Mutating a minibinder against a medium-chain-fatty-acid--CoA ligase

The target was a medium-chain-fatty-acid--CoA ligase from Thermoprotei.

Target sequence: MAEVAVIAAKHEKWVERPVAIVAPKQEYKGKLTENDIMQHLNKFVSQGAIPKWWVPDKIIILEVELPKTSTGKTDKKALRDKYSNILSQK

Starting binder: EEEEEVEEEVDELETSAASVANSEDPEEGIDKFFSKIKKIMKKSKPSTRKKLKEIAATLLAIVNVIASLQ

The predicted pose of the binder on its target:
Amino acid sequence: MAEVAVIAAKHEKWVERPVAIVAPKQEYKGKLTENDIMQHLNKFVSQGAIPKWWVPDKIIILEVELPKTSTGKTDKKALRDKYSNILSQK
Amino acid sequence: EEEEEVEEEVDELETSAASVANSEDPEEGIDKFFSKIKKIMKKSKPSTRKKLKEIAATLLAIVNVIASLQ
Repeated sequence: MAEVAVIAAKHEKWVERPVAIVAPKQEYKGKLTENDIMQHLNKFVSQGAIPKWWVPDKIIILEVELPKTSTGKTDKKALRDKYSNILSQK
Repeated sequence: EEEEEVEEEVDELETSAASVANSEDPEEGIDKFFSKIKKIMKKSKPSTRKKLKEIAATLLAIVNVIASLQ
């Protein structure tokens, strides 16, 4: 089952940007890359279907299900703890 | 507080996006996703609307990509 979440990740001390975290369908595990998704998004931008600023700064592809809370909801805190600084690490 | 409201609405959007990504009919699912976005924007405060709009736009873009790969 495909899952998606969005968190705010720090880019600079005063700037946060959206980062998408995608768990692809089982049939696409190991086949879907960030570049694949970005190429499709850029195609939509060039066609005028979405504006350029809708494209996330980073797409993280997990080959496992997104972490869940005890109630079965996506654990956004765990994602933030793990990825909130992903944009500033390089 | 505003942060709690945003988080609940983001959770709703993410659930809706996942439903679209797993839907047999992506066009119908995308229409339902747009309807959800409109409802949330209508009830949200102006101060949170910009952030919610960016998150919704990001989710929509991802869902469109997933749907087109199917």

However plausible they seem, all the structures and binding effects here were computed, not measured.

Step 1. We begin in the binder's third helix, where Val65 to Ala was favored by the calculation and carried forward. Valine had rested against the target's Ile37, His40 and Leu41; alanine kept only Leu41. However, binder Ile62 gained target Pro56, and binder Leu69 gained target Asp36. The smaller side chain may have let the helix settle more comfortably.

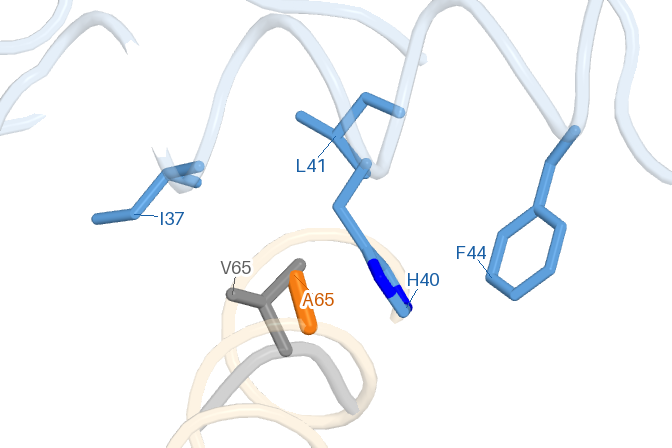
Val65 to Ala, with the old side chain gray, the new one orange, and target Ile37, His40, Leu41 and Phe44 blue. Throughout, dashed lines are the polar contacts of just the one model drawn; the text goes by what most predictions agree on, which may be fewer bonds.

Step 2. Glu14 to Gln in the first helix, with Ile66 to Arg in the third, was strongly disfavored. Glu14 had formed a salt bridge with target Lys76 and a hydrogen bond to the target's Val6 backbone; Ile66 had grazed target Val4 and Val22. The variant could not be placed reliably. Removing a paired charge or adding one near nonpolar residues could each have hurt.

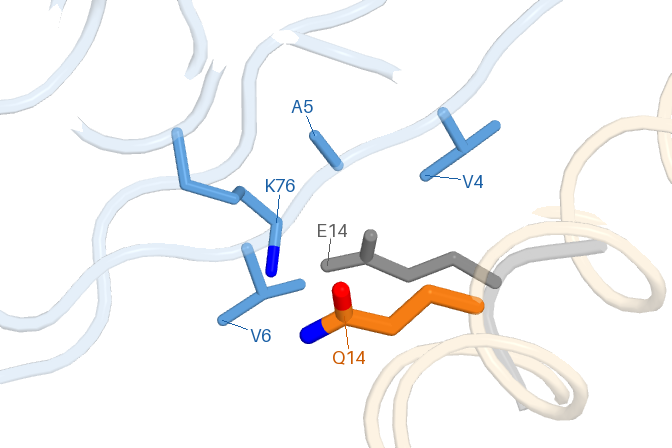
Glu14 to Gln, overlaid on the earlier design's pose, near target Val6 and Lys76.

Step 3. Thr58 to Ile, in the third helix, made little difference and was dropped. Threonine's hydrogen bond to the target's Trp54 backbone gave way to packing against target Pro18 and Trp54, while contact with Pro56 persisted. Nonpolar contact apparently compensated for the lost bond.

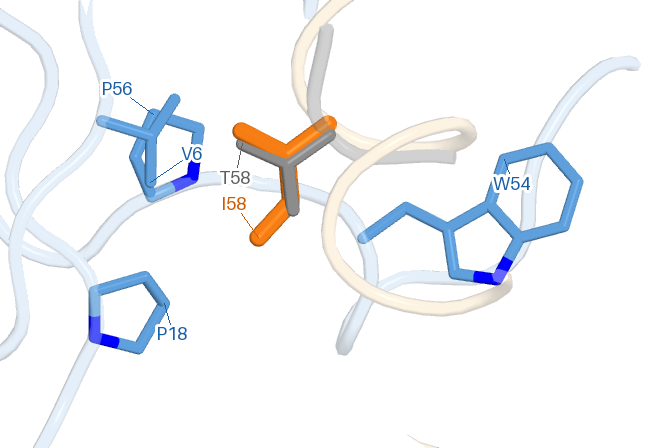
Thr58 to Ile among target Pro18, Trp54 and Pro56.

Step 4. The calculation was indifferent to Val10 to Glu with Glu14 to Asp, both in the first helix. Glu10 formed salt bridges with target Lys76 and Arg80. The shorter Asp14 kept its bridge to Lys76 but lost the backbone hydrogen bond, and binder Asp11 lost its own bridge. Gains and losses seemed to cancel, and neither mutation was kept.

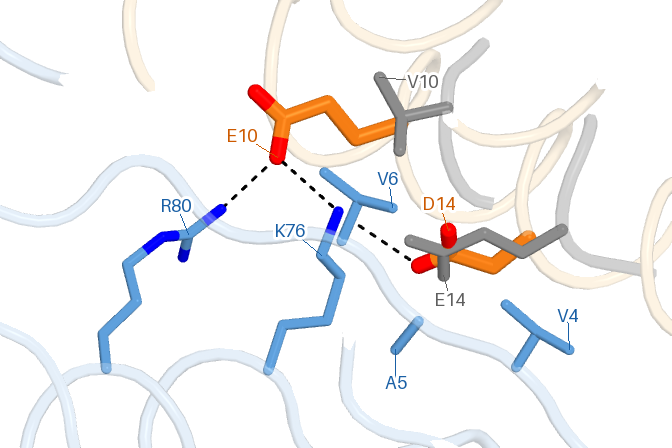
Val10 to Glu and Glu14 to Asp near target Val6, Lys76 and Arg80.

Step 5. Ile62 to Phe and Leu69 to Thr, in the third helix, were together disfavored. Ile62 had nestled against target Val4, Ala20 and Pro56, and Leu69 against target Leu32, Asp36, Ile37 and His40. No dependable pose emerged, so crowding by the ring and lost packing with threonine remained guesses.

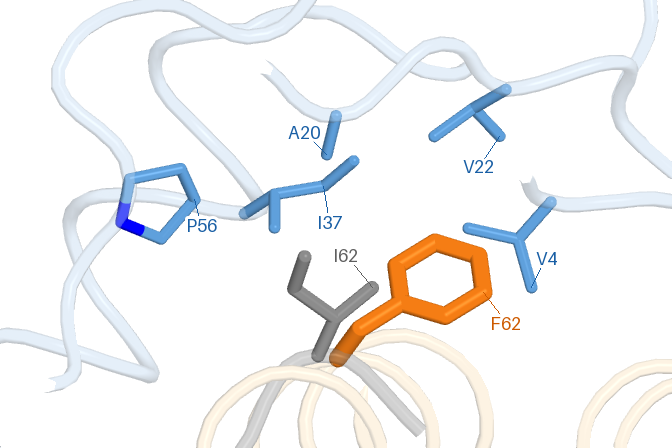
Ile62 to Phe among target Val4, Ala20 and Pro56.

Step 6. The calculation strongly disfavored Thr58 to Gln combined with Ala65 to Glu. The original residues had met target Trp54, Pro56 and Leu41; the variant's placement was uncertain. Polar side chains of this length may have suited that nonpolar surface poorly, though the blame could not be divided.

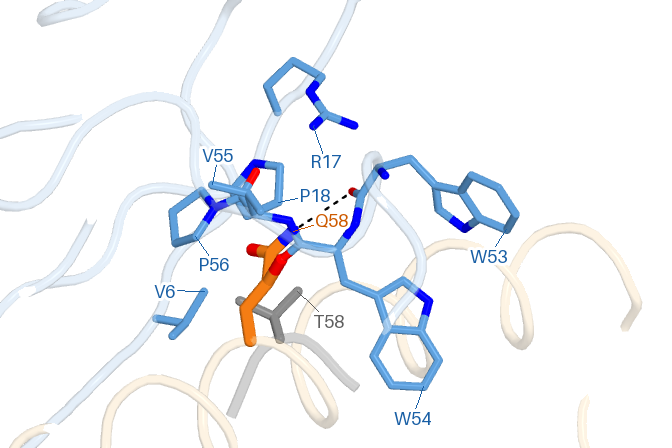
Thr58 to Gln near target Pro18, Trp54 and Pro56.

Step 7. On its own, Ala65 to Leu was disfavored. Alanine had fitted against target Leu41, whereas leucine left the binder without a trustworthy pose. With alanine also preferred to valine, limited room seemed the likeliest reason.

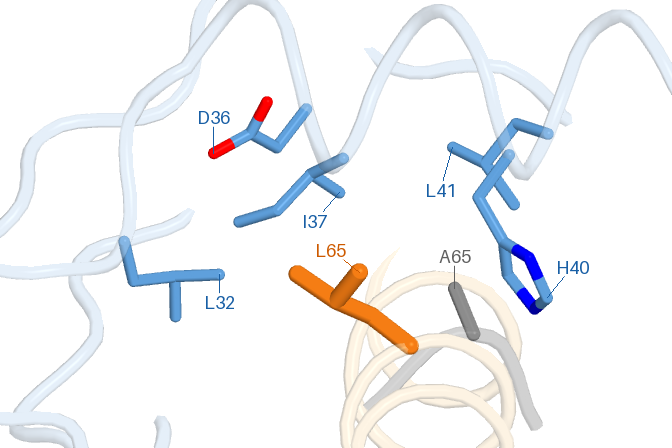
Ala65 to Leu beside target Ile37, His40 and Leu41.

Step 8. Ala61 to Trp, one helical turn away, was neither favored nor disfavored. The large ring kept alanine's contact with target Trp54 and also reached Phe44 and Ile50. Binder Asn64 gained a hydrogen bond to target His40, but binder Ala65 lost target Leu41. The broader contact brought no predicted benefit, and alanine stayed.

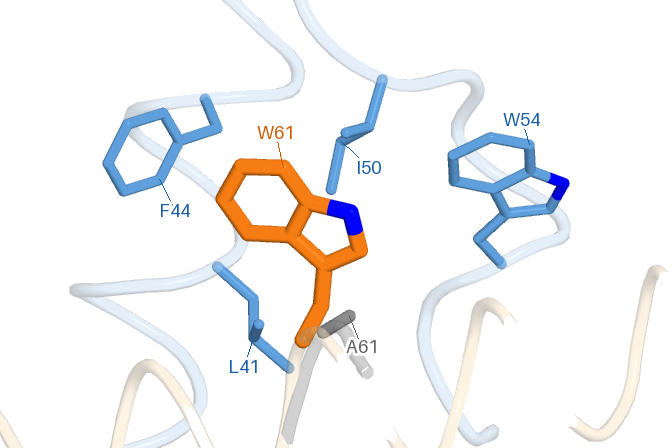
Ala61 to Trp among target Phe44, Ile50 and Trp54.

Step 9. Glu54 to Asp, in the third helix, left the prediction about level and was set aside. The shorter acid nearly lost touch with target Trp53, suggesting that glutamate's packing there had contributed little.

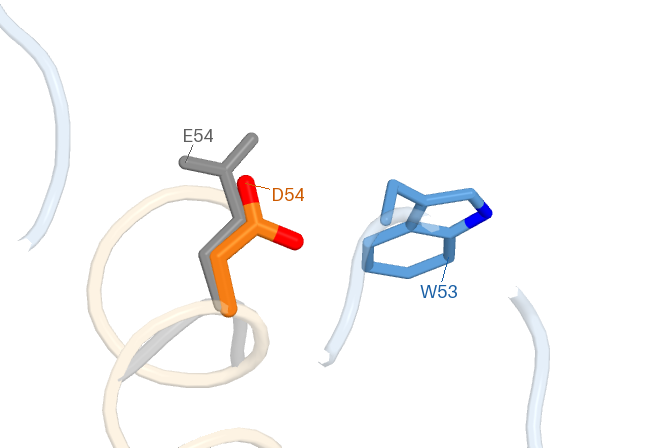
Glu54 to Asp beside target Trp53.

Step 10. Glu24 to Leu in a loop, paired with Ala61 to Gly, was disfavored. Position 24 had no lasting target contact either way. Glycine gave up alanine's packing on target Trp54; binder Ile62 shifted from target Pro56 toward Val22 and Ile37, and binder Ala65 lost target Leu41. Glycine may have loosened the helix, but it was not tested alone.

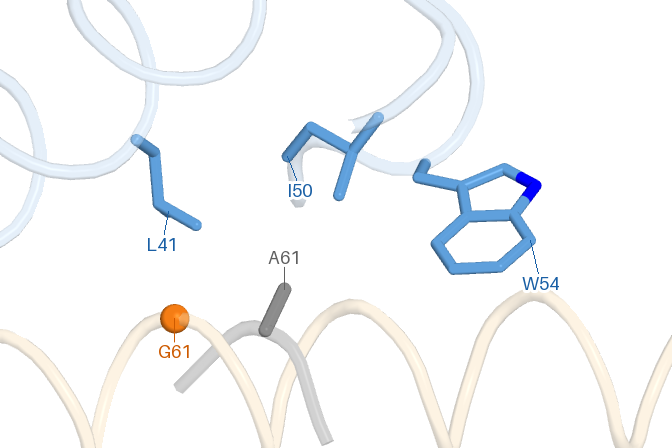
Ala61 to Gly near target Leu41, Ile50 and Trp54.

Step 11. Ala18 to Lys in the first helix, with Ile62 to Leu, roughly tied the best design so far and was not retained. Lysine reached target Met1 and formed a salt bridge with target Glu3. Leucine kept target Ala20 but traded Val4 and Pro56 for Ile59. The two effects were either small or offsetting.

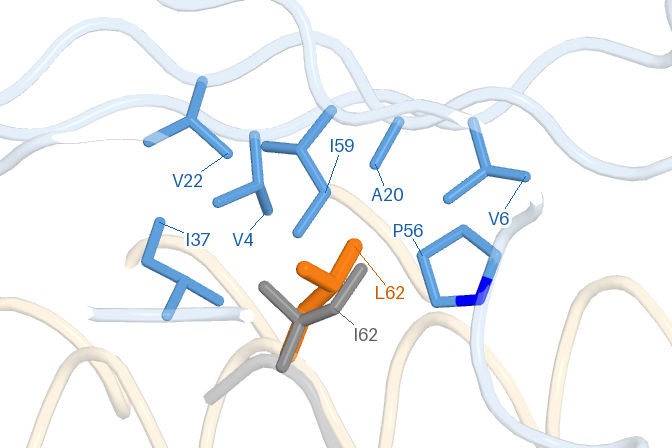
Ile62 to Leu among target Val4, Ala20, Pro56 and Ile59.

Step 12. Glu7 to Ser with Val10 to Glu, in the first helix, drew no preference from the calculation. Serine surrendered the salt bridge to target Arg80, while Glu10 bridged to both Arg80 and Lys76. Moving the acid one turn seemed an even exchange, and the pair was dropped.

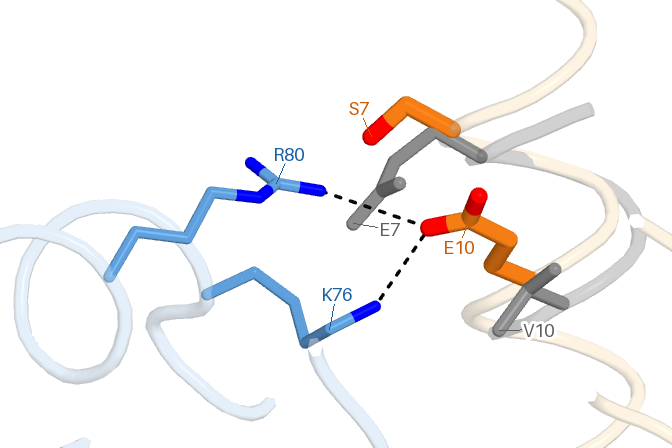
Glu7 to Ser and Val10 to Glu near target Lys76 and Arg80.

Step 13. Asp11 to Asn and Ala21 to Leu, also in the first helix, were favored, and both were kept. Asparagine lost the salt bridge to target Lys76, while leucine lay against target Ala2 and Val4, where alanine had made little contact. Binder Ile66 also gained target Ile37. Added nonpolar packing plausibly drove the gain, although neither mutation was isolated.

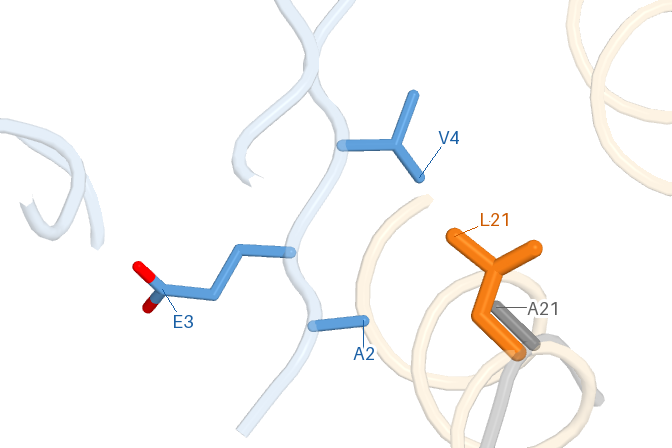
Ala21 to Leu beside target Ala2, Glu3 and Val4.

Step 14. The calculation favored Glu54 to Met with Asn64 to Gln, making this third-helix variant the best design so far. Methionine left target Trp53 for Ala8, Arg17 and Pro18, and binder Lys53 took up the Trp53 contact. Position 64 only brushed the target before and after. That pointed to methionine's flexible, nonpolar chain, without proving it responsible.

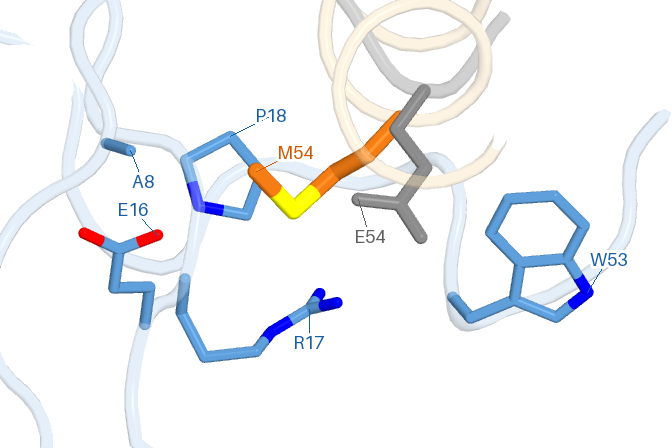
Glu54 to Met near target Ala8, Arg17, Pro18 and Trp53.

Step 15. Ala18 to Trp together with Thr58 to Met was heavily disfavored. Tryptophan met target Glu3 and hydrogen-bonded to the target's Val4 backbone. Methionine kept threonine's packing partners but not its hydrogen bond, and binder Lys51 lost a salt bridge to target Glu16. Isoleucine had shed that hydrogen bond harmlessly, so bulk at either position seemed a likelier cause.

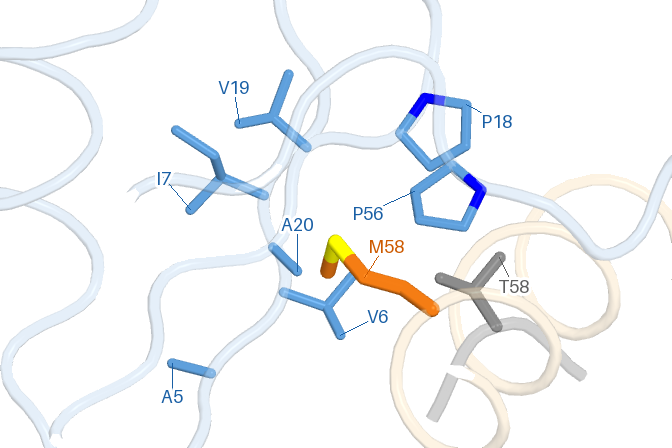
Thr58 to Met among target Val6, Pro18 and Pro56.

Step 16. Lys53 to Ala with Thr58 to Ile, in the third helix, came out about even and was not adopted. Position 53 moved from target Trp53 to Trp54. Isoleucine lost the hydrogen bond but preserved contact with target Val6, Pro18 and Pro56, perhaps because it shares threonine's branched shape.

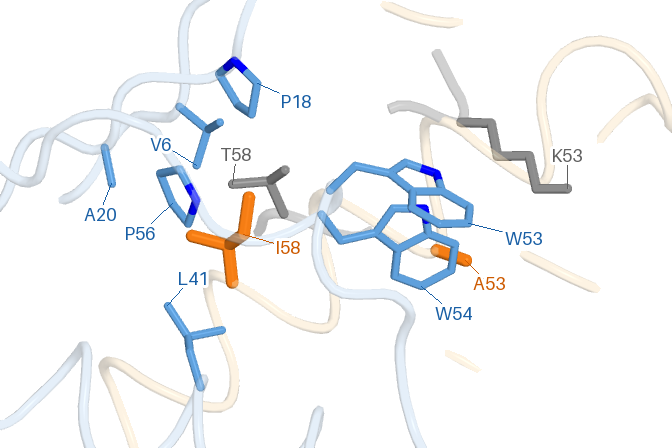
Lys53 to Ala and Thr58 to Ile near target Pro18, Trp53, Trp54 and Pro56.

Step 17. Ser23 to Glu in a loop, with Ala57 to Gln in the third helix, hardly moved the prediction. Position 23 lost a faint contact with target Lys25. Glutamine hydrogen-bonded to target Trp54, but both it and binder Lys53 lost target Trp53, possibly offsetting the gain. Neither mutation was kept.

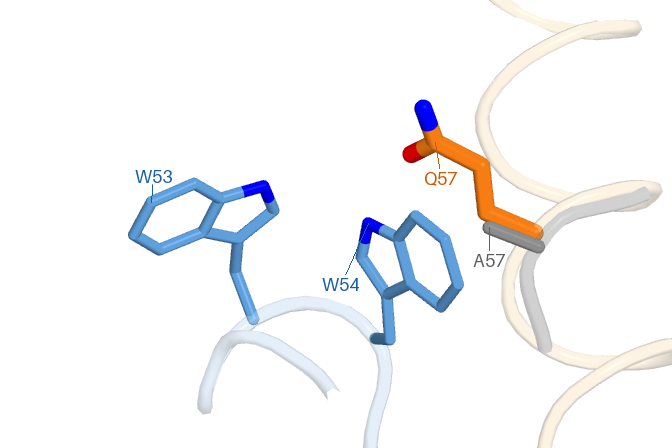
Ala57 to Gln beside target Trp53 and Trp54.

Step 18. Thr58 to Ile with Ile66 to Val was neutral in the calculation and went no further. Ile58 again kept the packing without the hydrogen bond. Position 66 exchanged target Val22 and Ile37 for Tyr28 and Leu32, apparently a comparable hydrophobic patch.

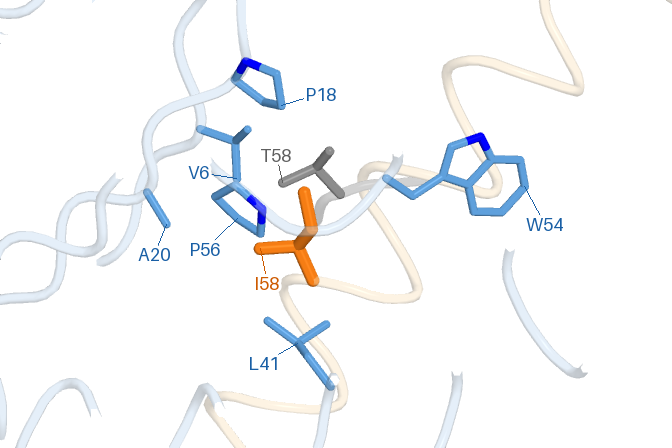
Thr58 to Ile among target Val6, Pro18, Trp54 and Pro56.

Step 19. Glu7 to Lys with Ala57 to Glu was favored and retained. Lysine lost the salt bridge to target Arg80, but binder Glu3 gained packing there and a hydrogen bond to the target's Ala8 backbone. Glu57 hydrogen-bonded to target Trp54, as glutamine had without net benefit. Binder Glu2 also approached the like-charged target Glu16, so the contacts did not clearly explain the gain.

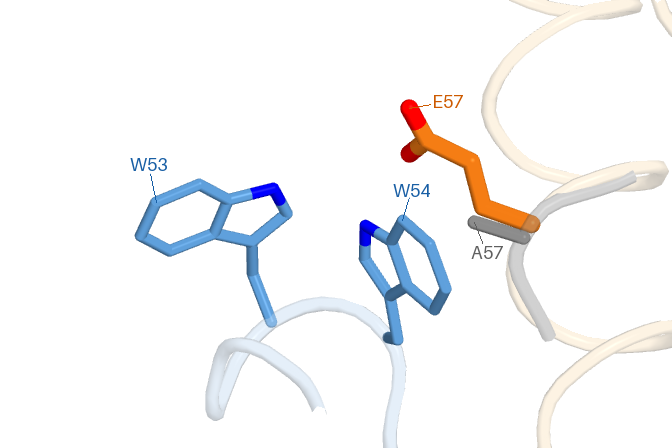
Ala57 to Glu beside target Trp53 and Trp54.

That design was the best overall, strongly favored over the start and with a confidently predicted interface. It carried Glu7 to Lys, Asp11 to Asn, Ala21 to Leu, Glu54 to Met, Ala57 to Glu, Asn64 to Gln and Val65 to Ala.

Final binder: EEEEEVKEEVNELETSAASVLNSEDPEEGIDKFFSKIKKIMKKSKPSTRKKLKMIAETLLAIVQAIASLQ

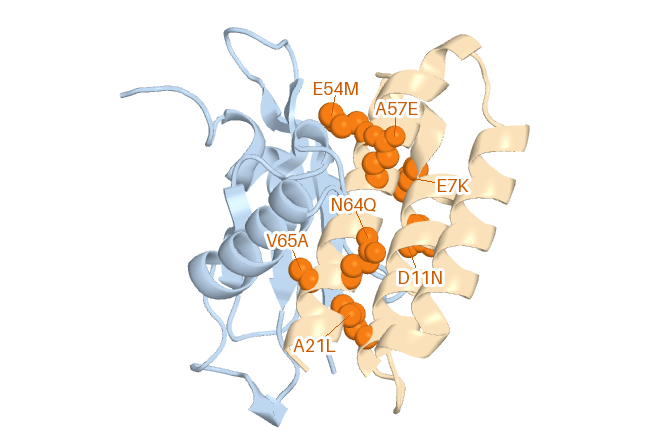
The final complex, with the target pale blue, the binder pale orange, and side chains that differ from the start as orange spheres.

So what did this target want? The predictions favored a largely nonpolar face on the binder's third helix. Ile55, Leu59, Ile62, Ile66 and Leu69 covered the target's surface from Val4 and Val6 to Ile37 and His40, while binder Leu60 and Ala61 met target Trp54. Along that helix, they favored a small alanine at 65 and accepted either branched residue, threonine or isoleucine, at 58. Binder Met54 and Glu57 each belonged to a favored pair.

On the first helix, the preferred design offered acids to the target's basic patch: binder Glu14 to Lys76, and binder Glu3 and Glu4 to Arg80. Binder Glu14 and Asn22 also hydrogen-bonded to the target's backbone, and a nonpolar leucine at 21 came in another favored pair.

The clearest thing to avoid was a larger side chain at binder position 65. From paired mutations only, the predictions also cautioned against long side chains at 58, glycine at 61, aromatic rings at 18 or 62, arginine at 66, threonine at 69 and losing the charge at 14.